Designing a nanobody against a DUF4911 domain-containing protein

How does a binder cover an oily patch that has charges around its edge? That is the problem posed by this site on a DUF4911 domain-containing protein from a Deltaproteobacteria bacterium. Its mostly helical surface offers phenylalanines and isoleucines, which favour burial, beside acidic and basic groups, which need water or a polar partner.

The target sequence: MESTVQYYRVDRRQIGFLKFILEACDGIVTMSTVDAGLGLISLKIPPGCEGEVTGIMKDLQKDIFMEPFDFRSCCPNI

The starting binder, a 121-residue nanobody: QVQLQESGGGLVQAGGSLRLSCTYSGQIASSAVVGWFRQAPGKERETVATIRWSSGSTQYADAVKGRFTISRDNAKDTVYLEMNSLKPEDTAVYYCASIRYMGYGRLELNWGQGTQVTVSS

Predicted structure:
Amino acid sequence: MESTVQYYRVDRRQIGFLKFILEACDGIVTMSTVDAGLGLISLKIPPGCEGEVTGIMKDLQKDIFMEPFDFRSCCPNI
Amino acid sequence: QVQLQESGGGLVQAGGSLRLSCTYSGQIASSAVVGWFRQAPGKERETVATIRWSSGSTQYADAVKGRFTISRDNAKDTVYLEMNSLKPEDTAVYYCASIRYMGYGRLELNWGQGTQVTVSS
């Protein structure tokens, strides 16, 4: 059982705020900025934490523009 | 419920220094992160500095690195933002906030009321 990585495209002006929020959740998710100009972030999620993290992100989507990002639809060979 | 109150704002000349205080009531959980944020008129609120409550580890926005320092004094229930080498672009309302993960997909975010900092050229 391995960690999963999820990608999101977010409002790039909100990356700092998202980092602040998710730093409080570092036991169940780690955020990294993949490309600040494109608003692209990654979430590394330990096994068994995926449902909890999905719930957090859905709540944040109500206030912060973000959408899941699939490299296959934009950037092949993921 | 944590309540936060900022103070120490004011008018200062460019190149000057100012120390903001964020006094909190209630207990900040060891898992929390506390931060300073700022918002200039017509601009988005931005992160200035954060401190992780458990470790004391800090992070800073690039625009303030080397000039600003976040710290805490648990005996006084206060988080500080020490601002040096102030520039007119640092003019903003400064807010402190705390956030913690409550488990089960829930977050607790608390904001202060804000304190005005004005840096004249």

Numbering runs sequentially along each chain, without an antibody scheme. Each round edits the current lead, the best design so far, and is judged against it. All structures and binding effects here are computed, and would need experiments to confirm them.

1. Do R52N in the binder's CDR2 loop, with Y101M and Y104N in CDR3, help or harm binding? They are predicted to harm it. In the starting design, R52 forms salt bridges with target E23 and D26, Y101 lies against target C25, I28 and I56, and both Y101 and the backbone of Y104 hydrogen-bond to target E52. The variant cannot be placed reliably, so we cannot tell which contacts survive.

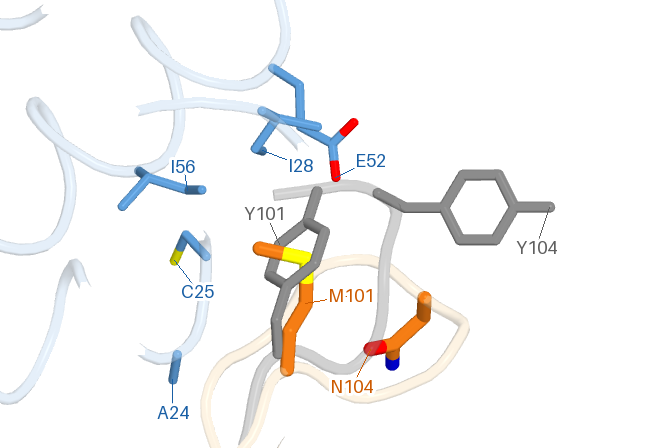
Y101M and Y104N near target C25, I28, E52 and I56, with old side chains gray, new ones orange and target residues blue. The close-ups each come from a single predicted structure, whose polar contacts are dashed; a bond that most other predictions lack is treated as absent in the text.

2. Is Y101M alone favourable or unfavourable for binding? Unfavourable, by prediction, and again the binding geometry is uncertain. Methionine is hydrophobic, but it lacks tyrosine's ring and hydroxyl. The position probably benefits from a side chain that both covers target C25, I28 and I56 and offers a hydrogen bond to target E52.

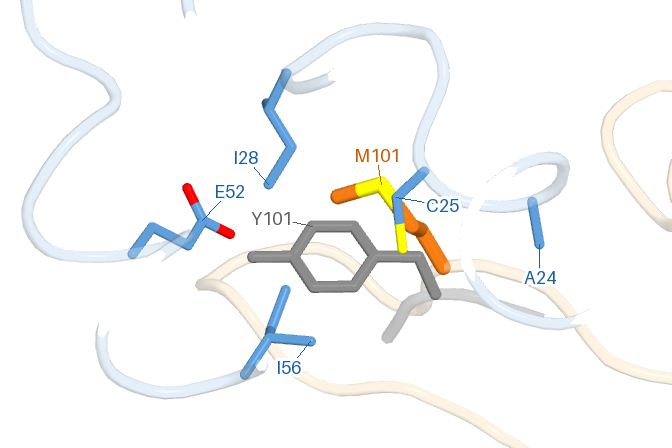
Y101M beside target C25, I28, E52 and I56.

3. Would you expect G105W, in CDR3, to help the binder engage the target? No, it is expected to hinder engagement. Glycine only grazes target E52 and I56, whereas tryptophan spreads over target G51, E52, G55 and I56 and hydrogen-bonds to the target backbone. Binder L107 also reaches target L60. Yet the backbone bond from Y104 to target E52 disappears, suggesting that the loop pays a price to accommodate the ring.

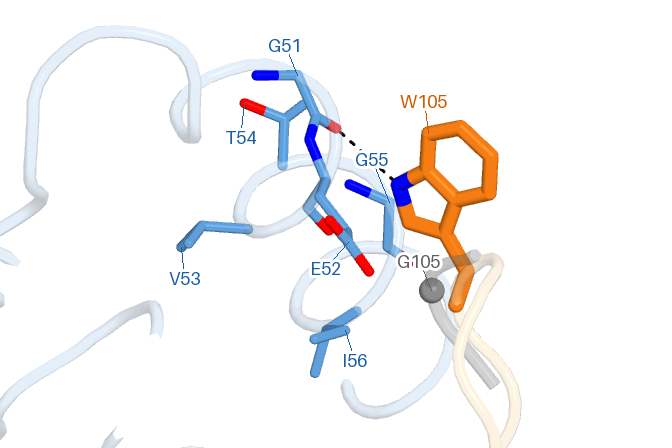
G105W along the target stretch from G51 to I56.

4. Which direction does binding move with the CDR3 edits G103S, Y104S and L107A? Sharply downward, in the prediction. Beforehand, G103 skims target E52, Y104 bonds to that glutamate through its backbone, and L107 rests on target I21. No dependable arrangement emerges afterwards. Shortening the leucine may cost hydrophobic contact, and replacing glycine may restrict the loop, but these effects cannot be separated.

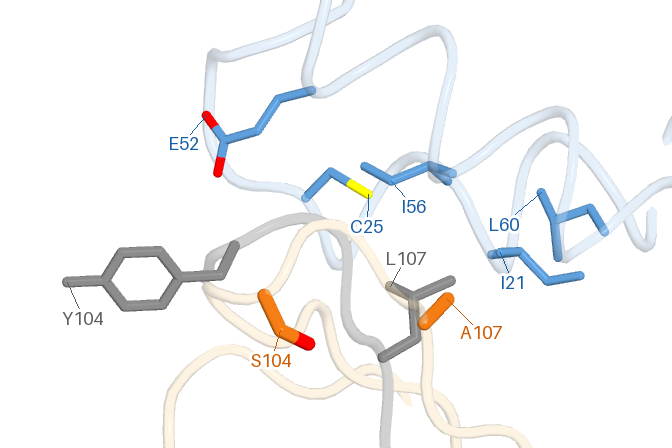
L107A and Y104S near target I21, E52, I56 and L60.

5. Would T50R and R52K in CDR2, with R100I in CDR3, count as affinity maturation? No, they severely erode predicted affinity. In the current lead, T50 sits against target F20, R52 pairs with target E23 and D26, and R100 brushes target A24. The variant's placement is unresolved. A long, charged arginine could crowd target F20, although no edit is tested separately here.

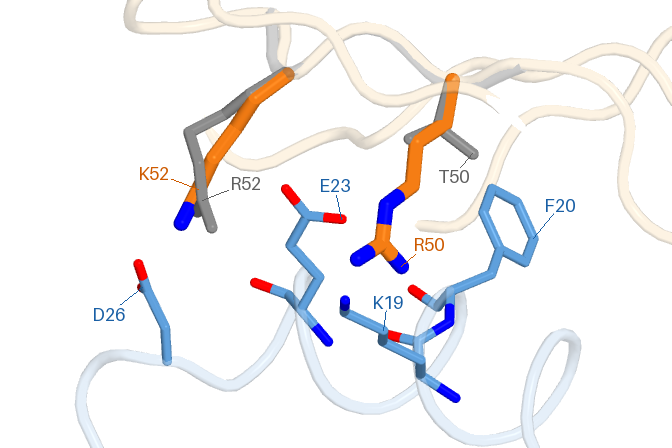
R52K and T50R, laid onto the earlier design's pose, near target K19, F20, E23 and D26.

6. With R52K alone, does the binder become less sticky toward the target? No, it is predicted to become far stickier, and this variant is now the current lead. Lysine keeps the salt bridge to target D26 and the hydrogen bond to the backbone of target E23, while giving up arginine's packing and salt bridge with E23. Elsewhere, binder Q59 gains contact with target K19, and binder L109 with target F20. The slimmer cation may let the surfaces settle together. The previous loss therefore seems to involve T50R, R100I or both.

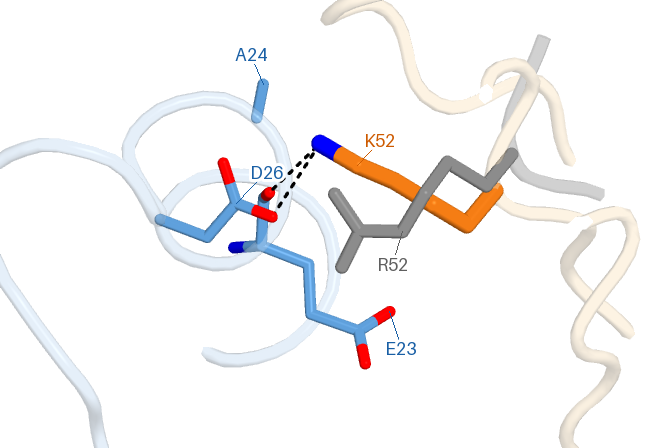
R52K beside target E23, A24 and D26.

7. Plainly put, do I99P, Y101L and L109M in CDR3 help or harm? They greatly harm predicted binding. Proline retains isoleucine's contacts with target F20, I21 and A24, and residue 109 shifts from target F20 to F17. Of tyrosine's partners, L101 keeps only target C25. Binder K52 and Y104 also lose their hydrogen bonds to target E23 and E52 respectively, and new loop contacts with target I56 apparently fail to compensate.

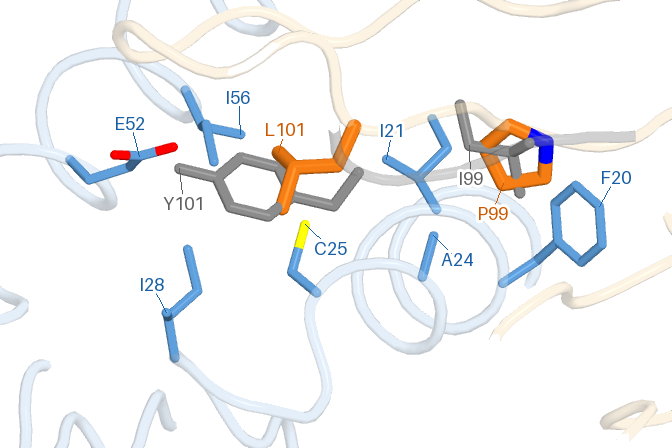
Y101L and I99P among target F20, I21, C25, I28, E52 and I56.

8. Are S31I and V34I in CDR1, with S98Y in CDR3, favourable or unfavourable? Strongly unfavourable, as modelled. These positions make only glancing contact before and after, so their own contacts explain little. Binder T47 gains a hydrogen bond to the backbone of target G16, but K52 loses its bond to target E23 and L109 leaves target F20. The added bulk may reshape the binding face indirectly.

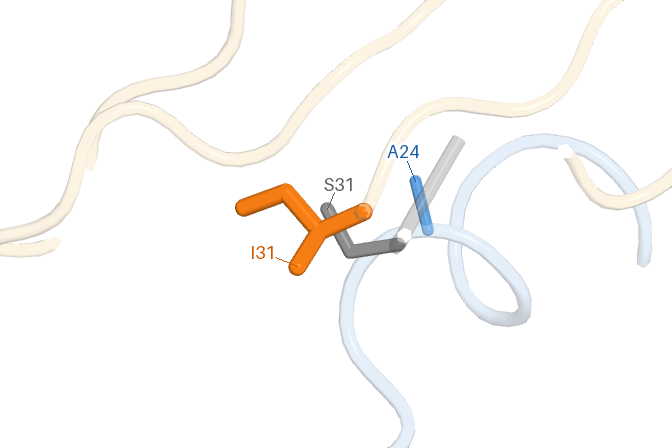
S31I near target A24.

9. Would you expect I99V, Y104S and E108D, all in CDR3, to help engagement? Yes, they are predicted to help, and all three pass into the current lead. Valine keeps target F20 and I21 while letting go of A24. Serine preserves the hydrogen bond to target E52, which comes from the binder's backbone and so needs no aromatic ring. Residue 108 has no lasting target contact in either form. This round alone cannot apportion the credit.

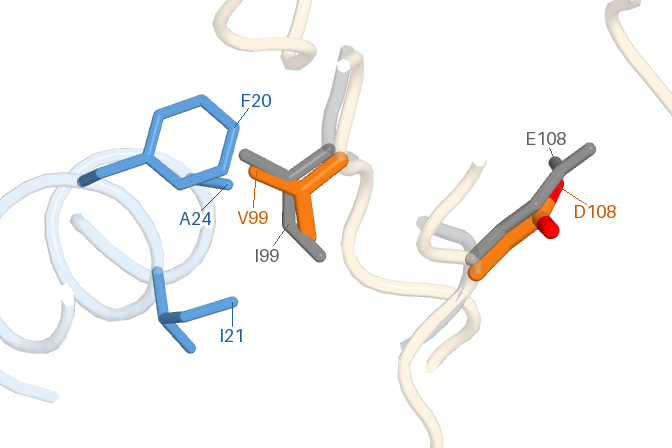
I99V and E108D, shown with target F20, I21 and A24.

10. Which way does binding move with S31F and V33M in CDR1, plus L109V in CDR3? Steeply downward, by prediction. F31 finds no steady partner, and M33 meets the same target residues as valine: F20, E23 and A24. Residue 109 withdraws from target F17 and F20, and binder T47 loses a hydrogen bond to the backbone of F17. Uncovering those rings plausibly outweighs a new contact between binder A32 and target A24.

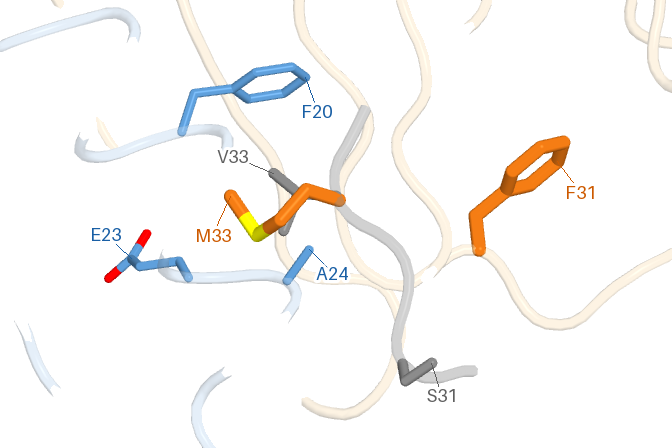
V33M and S31F near target F20, E23 and A24.

11. Would V33T, V99I and Y101E together mature affinity? No, computed affinity erodes badly, and the complex is too uncertain to read. The original residues all meet nonpolar surface, with both valines on target F20 and Y101 over target C25, I28 and I56. Threonine adds polarity, and glutamate would bring negative charge near target E52. Either could contribute, as could the larger residue at 99.

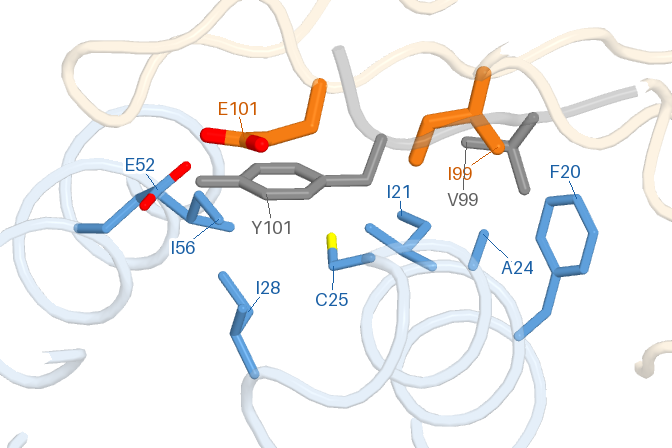
Y101E and V99I among target F20, I21, C25, I28, E52 and I56.

12. With Y101R, S104K and L109Y in CDR3, does the binder become less sticky? Yes, it is modelled as less sticky. R101 makes a salt bridge with target E52 and keeps target C25 and I28, but loses I56. K104 retains the backbone bond. Y109 exchanges target F17 and F20 for I21, while binder A97 loses target F20 and binder V99 loses target I21. A new charge pair seems a poor trade for this hydrophobic fit.

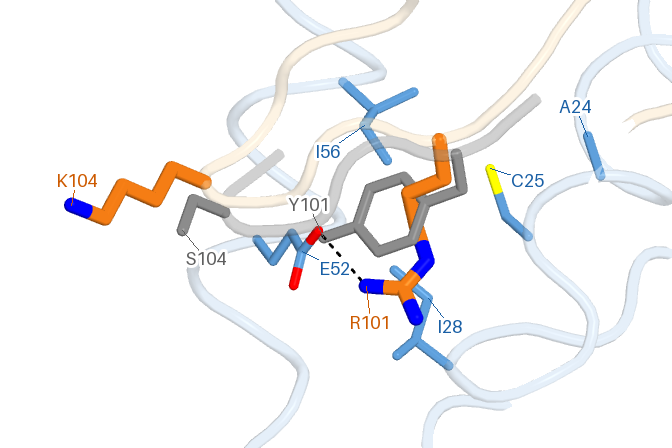
Y101R and S104K near target C25, I28, E52 and I56.

13. Does V99I by itself help or harm? It harms predicted binding. Restoring isoleucine recovers contact with target A24 and keeps target F20 and I21, so touching more of the target is not necessarily fitting it better. The extra carbon may crowd this spot, which suggests that valine supplies at least part of the gain in round 9.

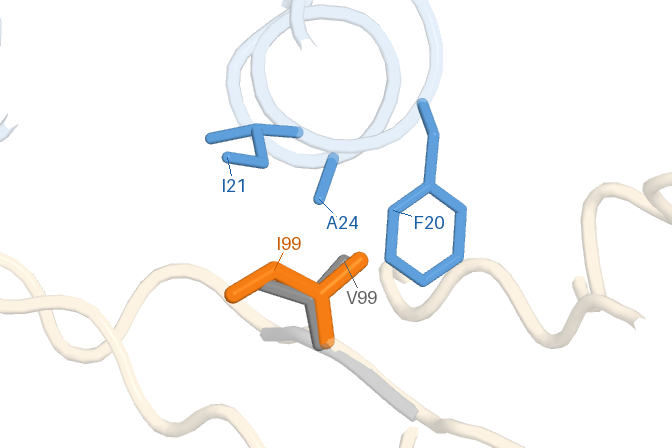
V99I beside target F20, I21 and A24.

14. Is A97S, at the base of CDR3, favourable or unfavourable? Neither; it looks neutral in the prediction, and the current lead keeps alanine. Both side chains meet target F20, although binder L109 loses its contact with that ring in the variant. Serine is probably small enough to fit, but its hydroxyl gains no bond to the target.

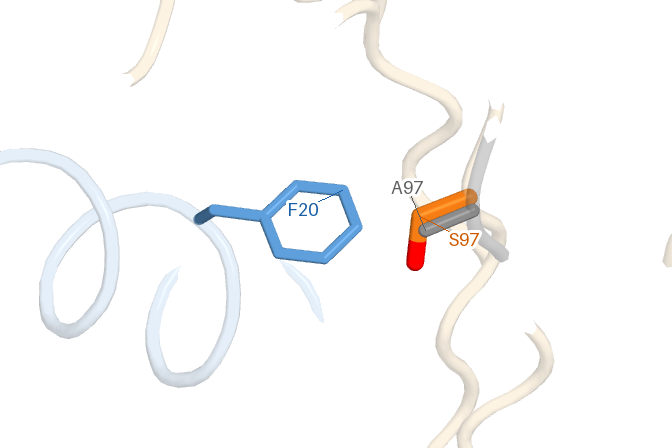
A97S beside target F20.

15. Would you expect L107E, in CDR3, to help engagement? No, it is predicted to hinder engagement severely. Glutamate still reaches target I21, as leucine does, but its carboxylate lies close to target D59. Repulsion between like charges, together with the cost of drawing a charge out of water, is the likely explanation.

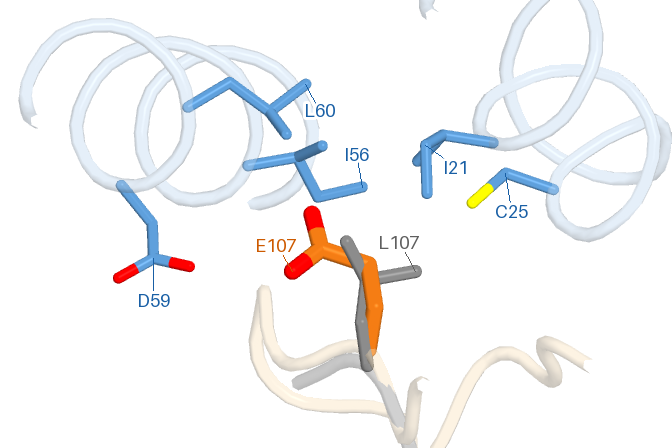
L107E near target I21, I56, D59 and L60.

16. In which direction do the CDR3 edits V99I, G103P and L107V move binding? Far downward, as computed, with no trustworthy structure to inspect. Isoleucine at 99 is already unfavourable alone. Proline could constrain the loop where glycine passes target E52, and valine may be too short to replace leucine against target I21, but their shares remain unknown.

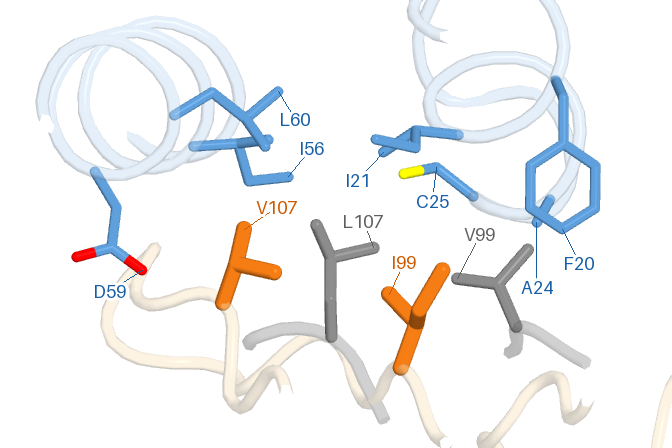
L107V and V99I among target F20, I21, A24, I56 and L60.

17. Would V99R be an affinity-maturing edit? No, it drastically erodes predicted affinity. Valine nestles against target F20 and I21, whereas the arginine variant cannot be positioned with confidence. If even isoleucine is less suitable here, a much longer, charged side chain probably mismatches both the space and its oily character.

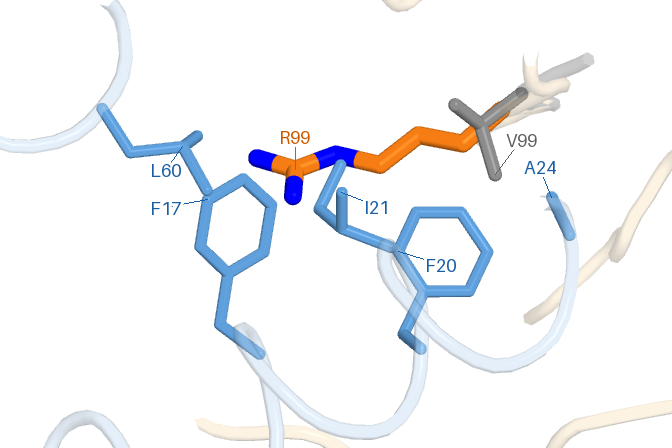
V99R, laid onto the earlier design's pose, near target F17, F20, I21, A24 and L60.

18. With Q59H in CDR2, does the binder become less sticky? No, it is predicted to be about equally sticky, and glutamine stays. Histidine maintains the contact with target K19 but drops the hydrogen bond to target E23. That bond may be worth little, perhaps because water can replace it.

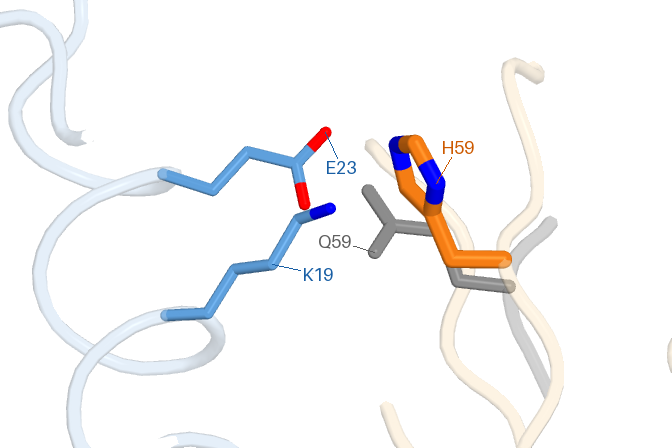
Q59H beside target K19 and E23.

19. Does G105M in CDR3 help or harm? Neither, really: predicted binding is about the same, and the current lead stands. Methionine lies against target E52 and G55, where glycine makes little contact. Unlike tryptophan, it leaves the backbone bond from binder residue 104 intact, which may explain why it is tolerated.

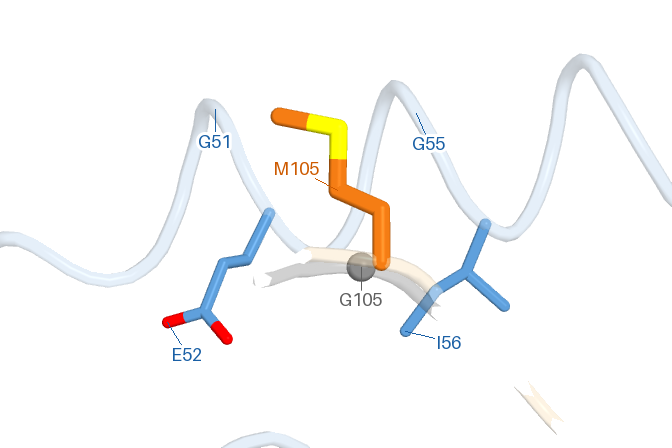
G105M near target G51, E52, G55 and I56.

The best design overall comes from round 9. It carries R52K, I99V, Y104S and E108D, has a confidently modelled interface, and is predicted to bind far better than the start.

Its sequence: QVQLQESGGGLVQAGGSLRLSCTYSGQIASSAVVGWFRQAPGKERETVATIKWSSGSTQYADAVKGRFTISRDNAKDTVYLEMNSLKPEDTAVYYCASVRYMGSGRLDLNWGQGTQVTVSS

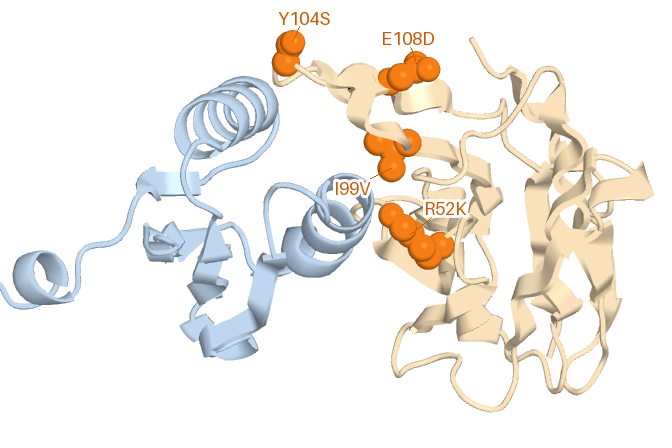
The whole final complex, with the target pale blue, the binder pale orange and side chains that differ from the start as orange spheres.

So what does this target want? The predictions favour a closely fitted hydrophobic cover for target F17, F20 and I21. Binder V33, T50, A97, V99, L107 and L109 supply it, together with framework F37 and W111. Size matters most clearly at binder position 99, where valine is preferred to isoleucine. The leucines at 107 and 109 look worth keeping, although 109 is only ever edited alongside other positions.

Around that cover, the predictions favour lysine at binder position 52, reaching target D26 and the backbone of E23, and tyrosine at 101, joining nonpolar contact to a hydrogen bond with target E52. Binder position 104 contributes through its backbone, so serine suffices, while A97S, Q59H and G105M are tolerated without benefit. The predictions argue against arginine at binder position 99, an acid at 107, tryptophan at 105 and giving up the tyrosine at 101. Added contacts seem to bring no reward when they disturb the fit already there.